# Mutating an antibody Fv against a Taibaiella TonB family protein

Target, a TonB family protein from Taibaiella: MKRILLFLLLTGTCYAAPAQQATSAVQREVLTTAEQMPEFPGGNAALYKFLKKNIKYPKKARREKTEGKLVVRFVVEPDGSLSNPVVVDKVGNGCEEELLRVIRKMPRWNPGREQGAFVAVYYTLPISFSF

Starting Fv, numbered sequentially along each of VH and VL: VH: EVKLHQSGAELVNPGASVKISCKAPGYDFTMYAIEWVKQRPGHGLEWIGEIAPLTGRTNYNEKFKDKATFTADTSSNTAYMQLSSLTSDDSAVYYCAKGLFHYWGQGTTVTVSS VL: DIELTQSPSSMYASLGERVTITCKASQDINKFLNWFQQKPGKSPKTLIYHSTKLMDGVPSRFSGSGSGQDYSLIISSLEFEDMGIYYCLQNKKKPYTFGGGTKLELK

This is the structural model for those sequences.
């Protein structure tokens, strides 16, 4: 097995453009920005460490020499659970499935806050798969 | 209108423990963190930490991690802070606050007898 | 830890005067700054959050400004009821920290 070089690109986007909320039938608002953005327990350093420890280069991606930047967006819920992951930029050959598997293993996050309340906020997670 | 109501003043001996309550009616208790703050004359205000009532998740200021313990009871909309191994340095007014300090309780004075 | 330095530590002002209180952070806090007032023997009352946003029920003579490391609380025309101590607080990064306070007294 070869060493996996994992680059974590953590981009918190704070652009002020009014975002159209994505709503469920339950009428909740999912924000793109908030007073306090959601955070992996222990912050970005802990997130990077968790991803490096848990992500495994898929055998098919290794065999096919697949590289690229994978971007997944998910919702950090008010209780810190993660929901509705969406692949924004794919790499293929099992990379998406592997990142989604690792996201399901994550502990609860510190949720975002708006006017002091816990709120649902989108989080965009970019990861580079490369040798 | 939203009022955080804290338990009354405490006079305690050195080495004892005290448990301060913060009752938070009138809103969805699980939607906001409860923050805890220490205020002493001449030492200003210090954030002790916070608790998320729904999950029980806590974040402590490192300075207070061995001093304070937070709990919350969602059935009674009440948060608690226990202070242990009290010394004269723990004599202060302690506040709870809701949701990144938007609303504050009335304060609880703790006096540790010398 | 992020240090907040308030200026001045105390001041005297006359009714109707424009008052400015400043808070300087030791690093960029990106507008994650609150202002609150404390009157003698009373609990704190938050006036402004996120640098510029006024809490419900706070008179419009209060305003906040600033970004990065430099923030101000402004009282456009001082009223008698505005006497007390004003604090800033950053909630960008844990541990959350407070300024040393500014005591505002009537001249």
């Amino acid at each position: 097995m070869k060493r996996i070089l994992l680059f974590l690109l953590l981009t918190g986007t704070c652009y002020a453009a009014p975002a159209q909320q994505a709503t469920s039938a339950v009428q909740r608002e999912v924000l793109t920005t908030a007073e306090q953005m959601p955070e992996f327990p222990g912050g970005n350093a802990a997130l990077y460490k968790f991803l490096k420890k848990n992500i495994k280069y898929p055998k098919k991606a290794r065999r096919e020499k697949t590289e690229g930047k994978l971007v997944v967006r998910f919702v950090v819920e008010p209780d810190g659970s993660l929901s509705n992951p969406v692949v924004v930029d794919k790499v293929g050959n099992g990379c998406e499935e592997e990142l989604l598997r690792v996201i399901r293993k994550m502990p609860r996050w510190n949720p975002g806050r708006e006017q002091g309340a816990f709120v649902a906020v989108y989080y965009t997670l970019p990861i580079s798969f490369s040798f | 209108e939203v009022k955080l109501h804290q338990s009354g003043a405490e006079l305690v001996n050195p080495g004892a423990s005290v448990k301060i309550s913060c009752k938070a009616p009138g809103y969805d208790f699980t939607m906001y963190a409860i923050e805890w703050v220490k205020q002493r004359p001449g030492h200003g205000l210090e954030w002790i930490g916070e608790i998320a009532p729904l999950t029980g998740r806590t974040n402590y200021n490192e300075k207070f991690k061995d001093k304070a313990t937070f709990t919350a009871d969602t059935s009674s909309n009440t948060a608690y802070m226990q202070l242990s191994s009290l010394t004269s340095d723990d004599s202060a007014v302690y506040y709870c606050a809701k949701g990144l300090f938007h609303y504050w309780g009335q304060g609880t004075t703790v006096t540790v007898s010398s | 830890d992020i240090e907040l330095t308030q200026s001045p530590s105390s001041m005297y002002a006359s009714l109707g005067e424009r008052v400015t209180i400043t808070c300087k952070a030791s690093q960029d806090i990106n507008k994650f700054l609150n202002w609150f007032q404390q009157k003698p023997g009373k609990s704190p009352k938050t006036l402004i959050y996120h640098s510029t946003k006024l809490m419900d029920g706070v008179p419009s003579r209060f305003s906040g400004s600033g970004s990065g490391q430099d923030y101000s609380l402004i009282i456009s025309s001082l009223e008698f009821e505005d006497m007390g101590i004003y604090y800033c607080l950053q909630n960008k990064k844990k541990p959350y920290t407070f300024g040393g306070g500014t005591k505002l007294e009537l001249k």

The structures and the effects of all mutations were computed predictions, not measurements.

## Round 1: VL F32->N and VL N91->H

Together, VL F32->N in CDR-L1 and VL N91->H in CDR-L3 greatly increased predicted affinity, and this design became the reference. The phenylalanine had rested against target E35 and Q36, which the smaller asparagine only grazed. At VL 91, histidine turned a marginal contact with target Q36 into a hydrogen bond involving the backbone. This polar patch may have preferred hydrogen bonding to a nonpolar ring, although the round did not separate the two contributions.

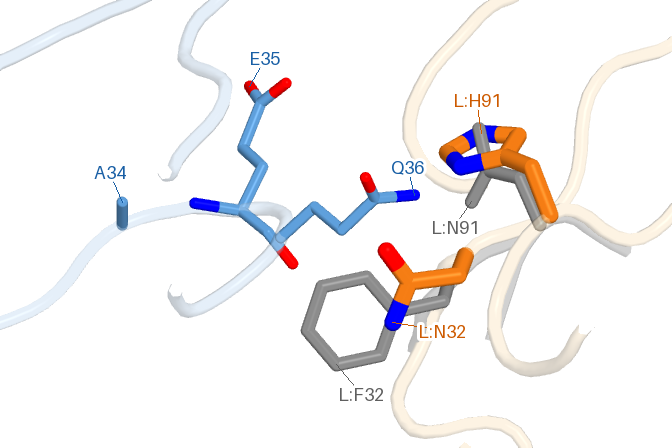
VL F32->N and VL N91->H beside target A34, E35 and Q36, with old side chains gray, new ones orange and target residues blue. In every panel, a dashed line is a polar contact in that particular model; the discussion ignores those that don't recur across predictions.

## Round 2: VH G99->A and VL H91->R

Predicted affinity was lower with VH G99->A in CDR-H3 and VL H91->R, so neither was kept. Alanine leaned on target G116, which glycine had scarcely reached. Arginine preserved the backbone hydrogen bond with target Q36 and added a salt bridge to target E35. These apparent gains did not explain the decline.

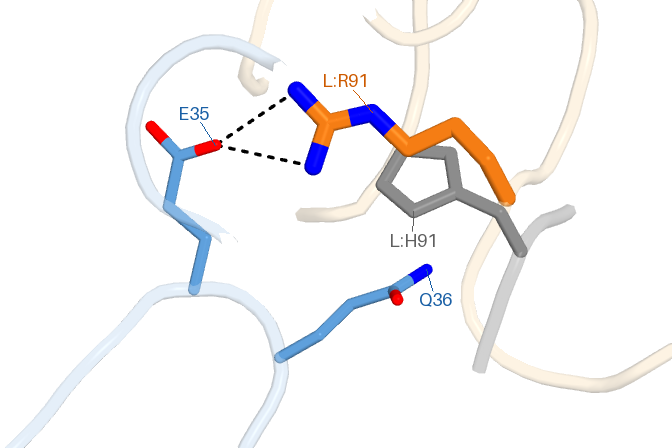
VL H91->R with target E35 and Q36.

## Round 3: VH T30->E and VH L100->S

The mutations VH T30->E and VH L100->S were predicted to weaken binding greatly, and the reference stood. VH 30, in CDR-H1, only brushed target F118 with either side chain. In CDR-H3, however, the leucine had lain against target R113 and G116, and the short, polar serine hardly reached them. Lost packing at VH 100 seemed the likelier cause, though it was not tested alone.

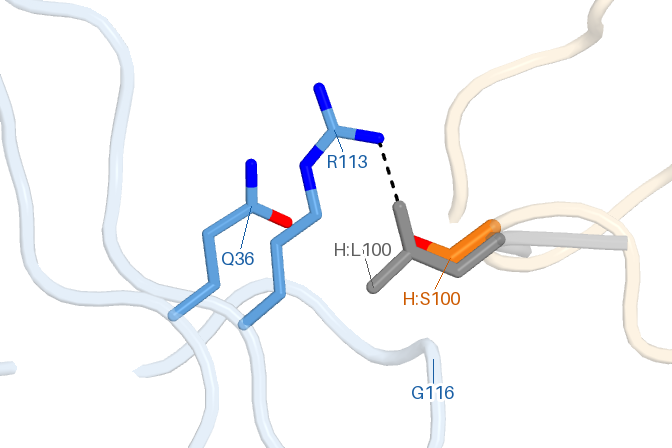
VH L100->S near target Q36, R113 and G116.

## Round 4: VL K94->Y

On its own, VL K94->Y improved predicted binding and entered the reference. The CDR-L3 lysine had made only glancing contact with target Q36, E39 and N110, whereas tyrosine formed a hydrogen bond to target R113. Offering that arginine a neutral partner in place of another positive charge plausibly outweighed the loss of a hydrogen bond between VH N59 and target N110.

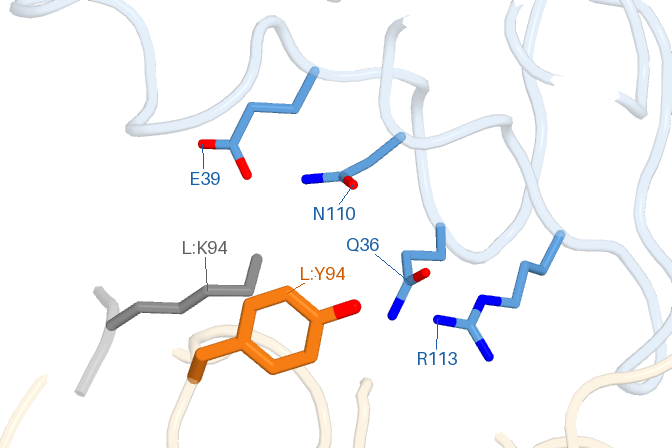
VL K94->Y among target Q36, E39, N110 and R113.

## Round 5: VH M31->K and VH F101->L

With VH M31->K and VH F101->L, predicted affinity was higher, and both were carried forward. VH 31, in CDR-H1, kept its main-chain hydrogen bond to the main chain of target F118. VH 101, in CDR-H3, had no lasting contact with the target before or after. The contacts therefore left the gain unexplained, and neither mutation could be credited individually.

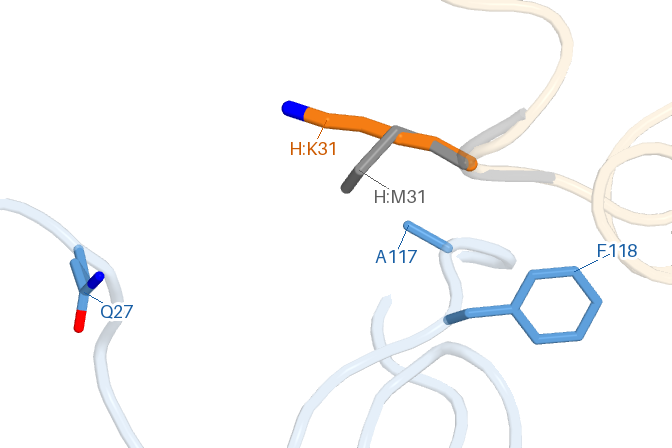
VH M31->K with target Q27, A117 and F118.

## Round 6: VH R57->S and VL L33->F

Combining VH R57->S with VL L33->F left predicted binding essentially unchanged, and the reference was retained. The CDR-H2 arginine had lain along target R108 and hydrogen-bonded to its backbone, at the price of bringing like charges together. Serine gave up both the contact and the repulsion, which may have roughly cancelled. VL 33 stayed out of the interface, although VL Y96 lost its hydrogen bond to target Q36.

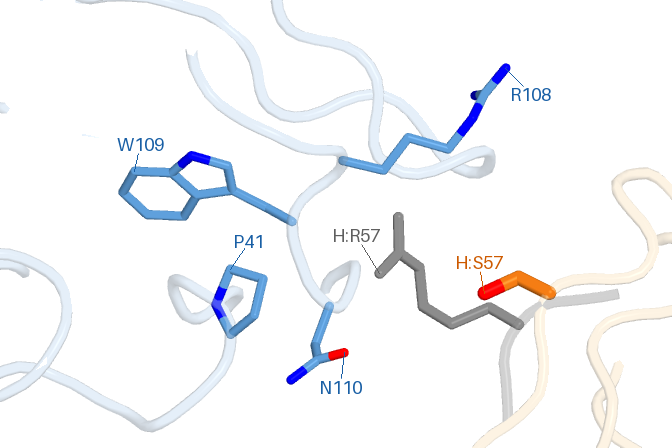
VH R57->S beside target P41, R108, W109 and N110.

## Round 7: VH T55->D and VL N32->H

Predicted affinity decreased with VH T55->D and VL N32->H, and both were dropped. The CDR-H2 threonine had fitted against target D79 and R108; aspartate scarcely met either, perhaps repelled by D79. Histidine at VL 32 gained a hydrogen bond to the backbone of target E35 and pressed against Q36.

Neighbouring contacts shifted too. The hydrogen bond from VL Y96 to target Q36 gave way to one from VL H91, VH R57 left target R108 for P111, and VH L54 met target D79. Either mutation could have been responsible for the decrease.

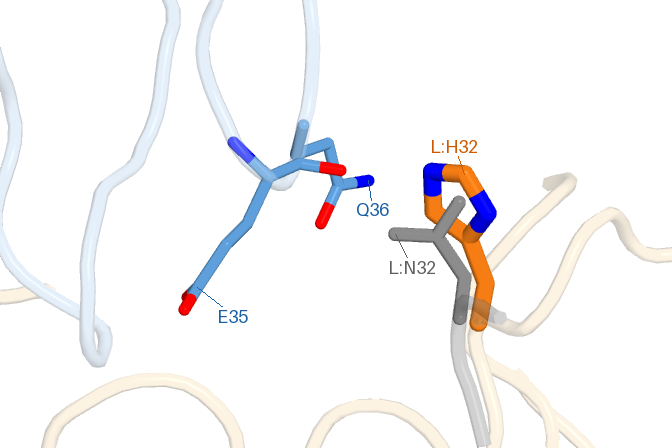
VL N32->H next to target E35 and Q36.

## Round 8: VL N32->F

The single reversion VL N32->F sharply reduced predicted binding and was discarded. The ring again covered target E35 and Q36, while VH L100 gained contact with both and VH H102 hydrogen-bonded to E35. However, VL K53 lost its salt bridge to target E35, and VL Y96 its hydrogen bond to target R113. A bulky group here apparently disturbed polar interactions worth more than the added packing. The round isolated the advantage of asparagine over phenylalanine, at least in this reference.

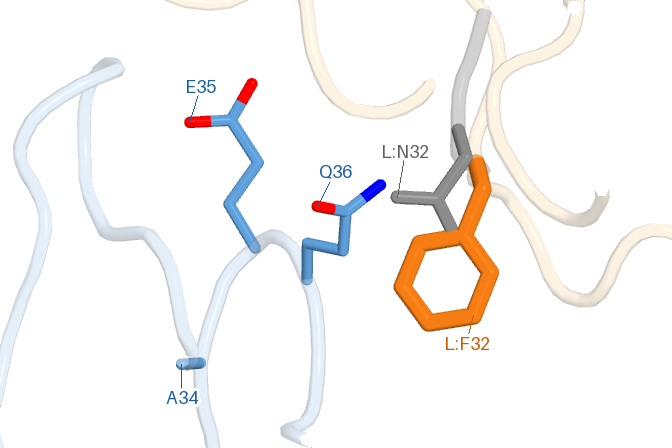
VL N32->F with target A34, E35 and Q36.

## Round 9: VH R57->E and VH H102->W

VH R57->E together with VH H102->W was predicted to weaken binding, so the reference held. Glutamate stayed against target R108 and replaced charge repulsion with a salt bridge, but lacked the arginine's hydrogen bond to the backbone. In CDR-H3, tryptophan contacted target Q115 as histidine had, while VL Y49 lost its own contact with that residue. The larger ring may have crowded the site. Whatever the cause, pairing opposite charges was not enough to offset it.

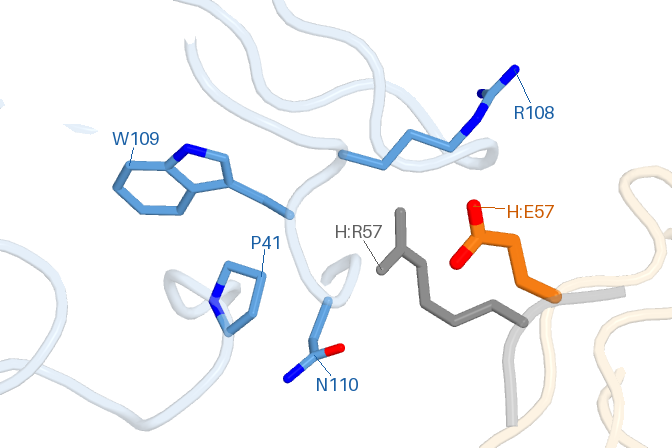
VH R57->E near target P41, R108, W109 and N110.

## Round 10: VH K31->D and VH A52->G

The pair VH K31->D and VH A52->G gave lower predicted affinity and was not adopted. The main-chain hydrogen bond from VH 31 to target F118 survived the charge reversal. In CDR-H2, removing the alanine methyl group left little contact between VH 52 and that same phenylalanine. Loss of this small hydrophobic support was a plausible cause, but the new negative charge could also have mattered.

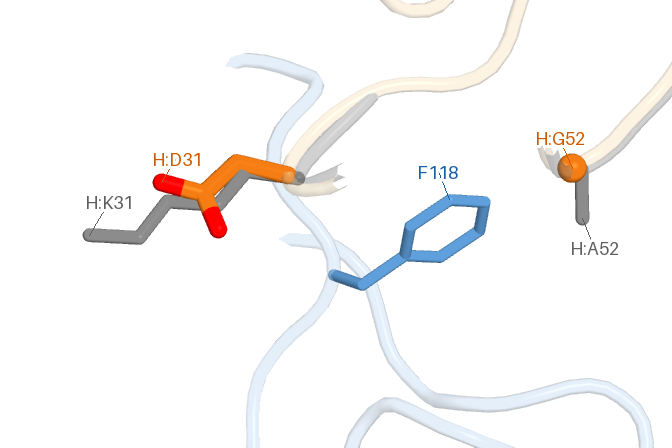
VH K31->D and VH A52->G around target F118.

## Round 11: VH Y32->V and VH A52->M

Predicted binding was reduced by VH Y32->V with VH A52->M, leaving the reference in place. The CDR-H1 tyrosine had spanned target G116 and A117, whereas valine reached only A117. Methionine kept contact with target F118 and extended to P111, but VH A33 lost its contact with F118. The long side chain may have shifted the target ring while the short one left part of the loop uncovered.

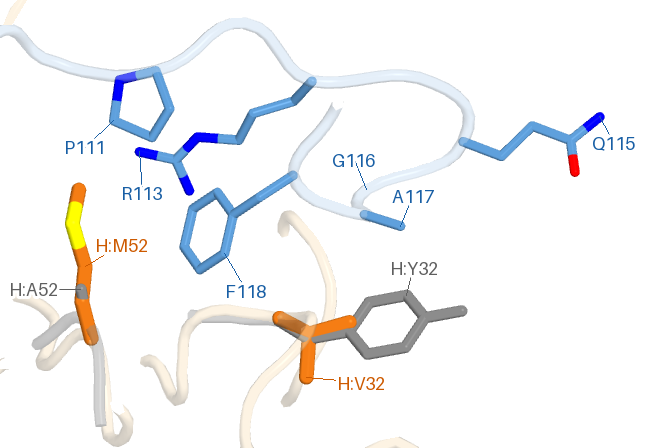
VH Y32->V and VH A52->M with target P111, R113 and Q115 through F118.

## Round 12: VH Y32->L and VH N59->P

After VH Y32->L and VH N59->P, predicted affinity decreased, and neither was retained. Leucine still covered target G116 and A117, so the contacts showed no clear defect there. Proline removed the faint contact of VH 59 with target N110, and nearby VH R57 lost its hold on target R108 and approached the like charge of R113. Because proline restricts the backbone and lacks an amide hydrogen, it may have distorted CDR-H2.

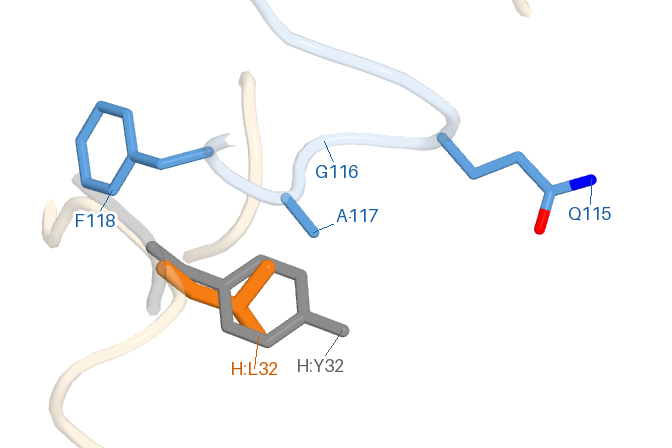
VH Y32->L alongside target Q115, G116, A117 and F118.

## Round 13: VL T52->S

VL T52->S made no appreciable difference to predicted affinity and was not carried forward. Neither side chain at this CDR-L2 position engaged the target steadily, consistent with a neutral outcome. Elsewhere, VH R57 exchanged its contacts with target R108 for a hydrogen bond to N110, suggesting that it had more than one comparable arrangement.

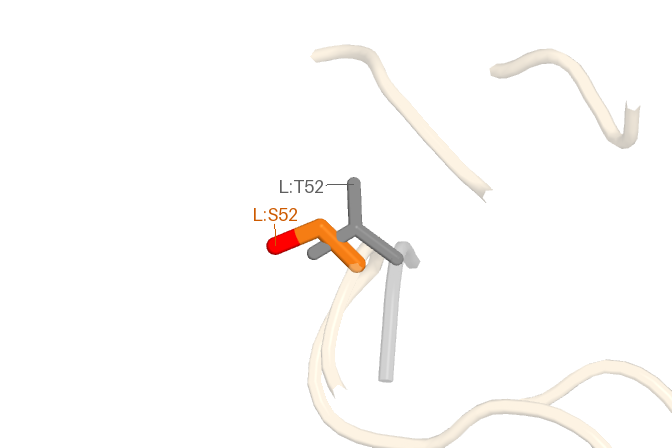
VL T52->S, with no target residue near enough to be drawn.

## Round 14: VH K31->E and VH T55->S

Introducing VH K31->E and VH T55->S lowered predicted affinity, and the reference remained. Glutamate kept the main-chain hydrogen bond to target F118. Serine, lacking threonine's methyl group, still met target R108 but no longer D79. Both acidic replacements at VH 31 and both replacements at VH 55 had thus accompanied declines, though always alongside another mutation.

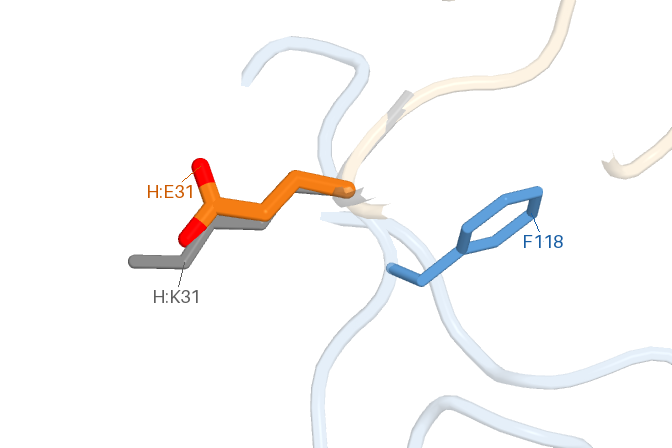
VH K31->E beside target F118.

## The resulting design

The best design was the reference established in round 5. It carried VH M31->K, VH F101->L, VL F32->N, VL N91->H and VL K94->Y, and its predicted affinity was far higher than that of the starting Fv, with a confidently modelled interface.

Final sequence: VH: EVKLHQSGAELVNPGASVKISCKAPGYDFTKYAIEWVKQRPGHGLEWIGEIAPLTGRTNYNEKFKDKATFTADTSSNTAYMQLSSLTSDDSAVYYCAKGLLHYWGQGTTVTVSS VL: DIELTQSPSSMYASLGERVTITCKASQDINKNLNWFQQKPGKSPKTLIYHSTKLMDGVPSRFSGSGSGQDYSLIISSLEFEDMGIYYCLQHKKYPYTFGGGTKLELK

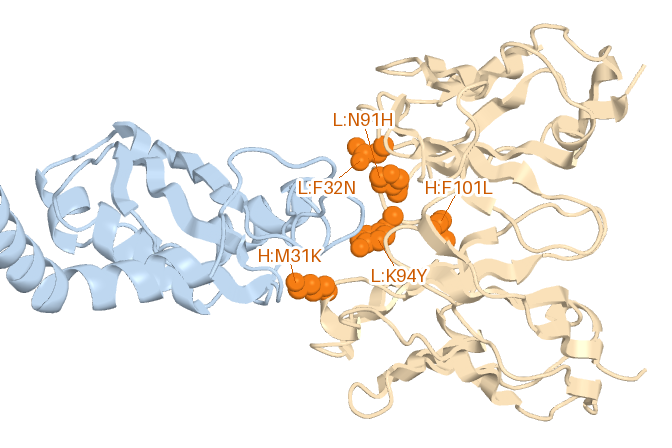
The whole final complex, with the target pale blue, the binder pale orange and side chains that differ from the start as orange spheres.

## What the predictions favored

Along the target loop from R113 to F118, the predictions favored a close fit. VH 31 supplied a main-chain hydrogen bond, the small VH A33 and A52 supported target F118, and the larger VH Y32 and L100 covered the preceding residues. VH H102 and VL Y49 shared target Q115. Target R113 was best served by acidic and hydroxyl partners: VH E50, VL Y94 and VL Y96.

At target E35 and Q36, the preferred arrangement was a small polar residue at VL 32, a salt bridge from VL K53, and hydrogen bonds from VL H91 and Y96. Near target D79 and R108, the better designs kept threonine at VH 55, while VH 57 appeared to tolerate serine.

The clearest things to avoid, each isolated by a single mutation, were phenylalanine at VL 32 and lysine at VL 94. Paired mutations argued more tentatively against shrinking VH L100, resizing VH A52, replacing VH Y32, enlarging VH H102, or placing acids at VH 31 or 55 or proline at VH 59. Added contacts, even salt bridges, did not reliably raise predicted affinity.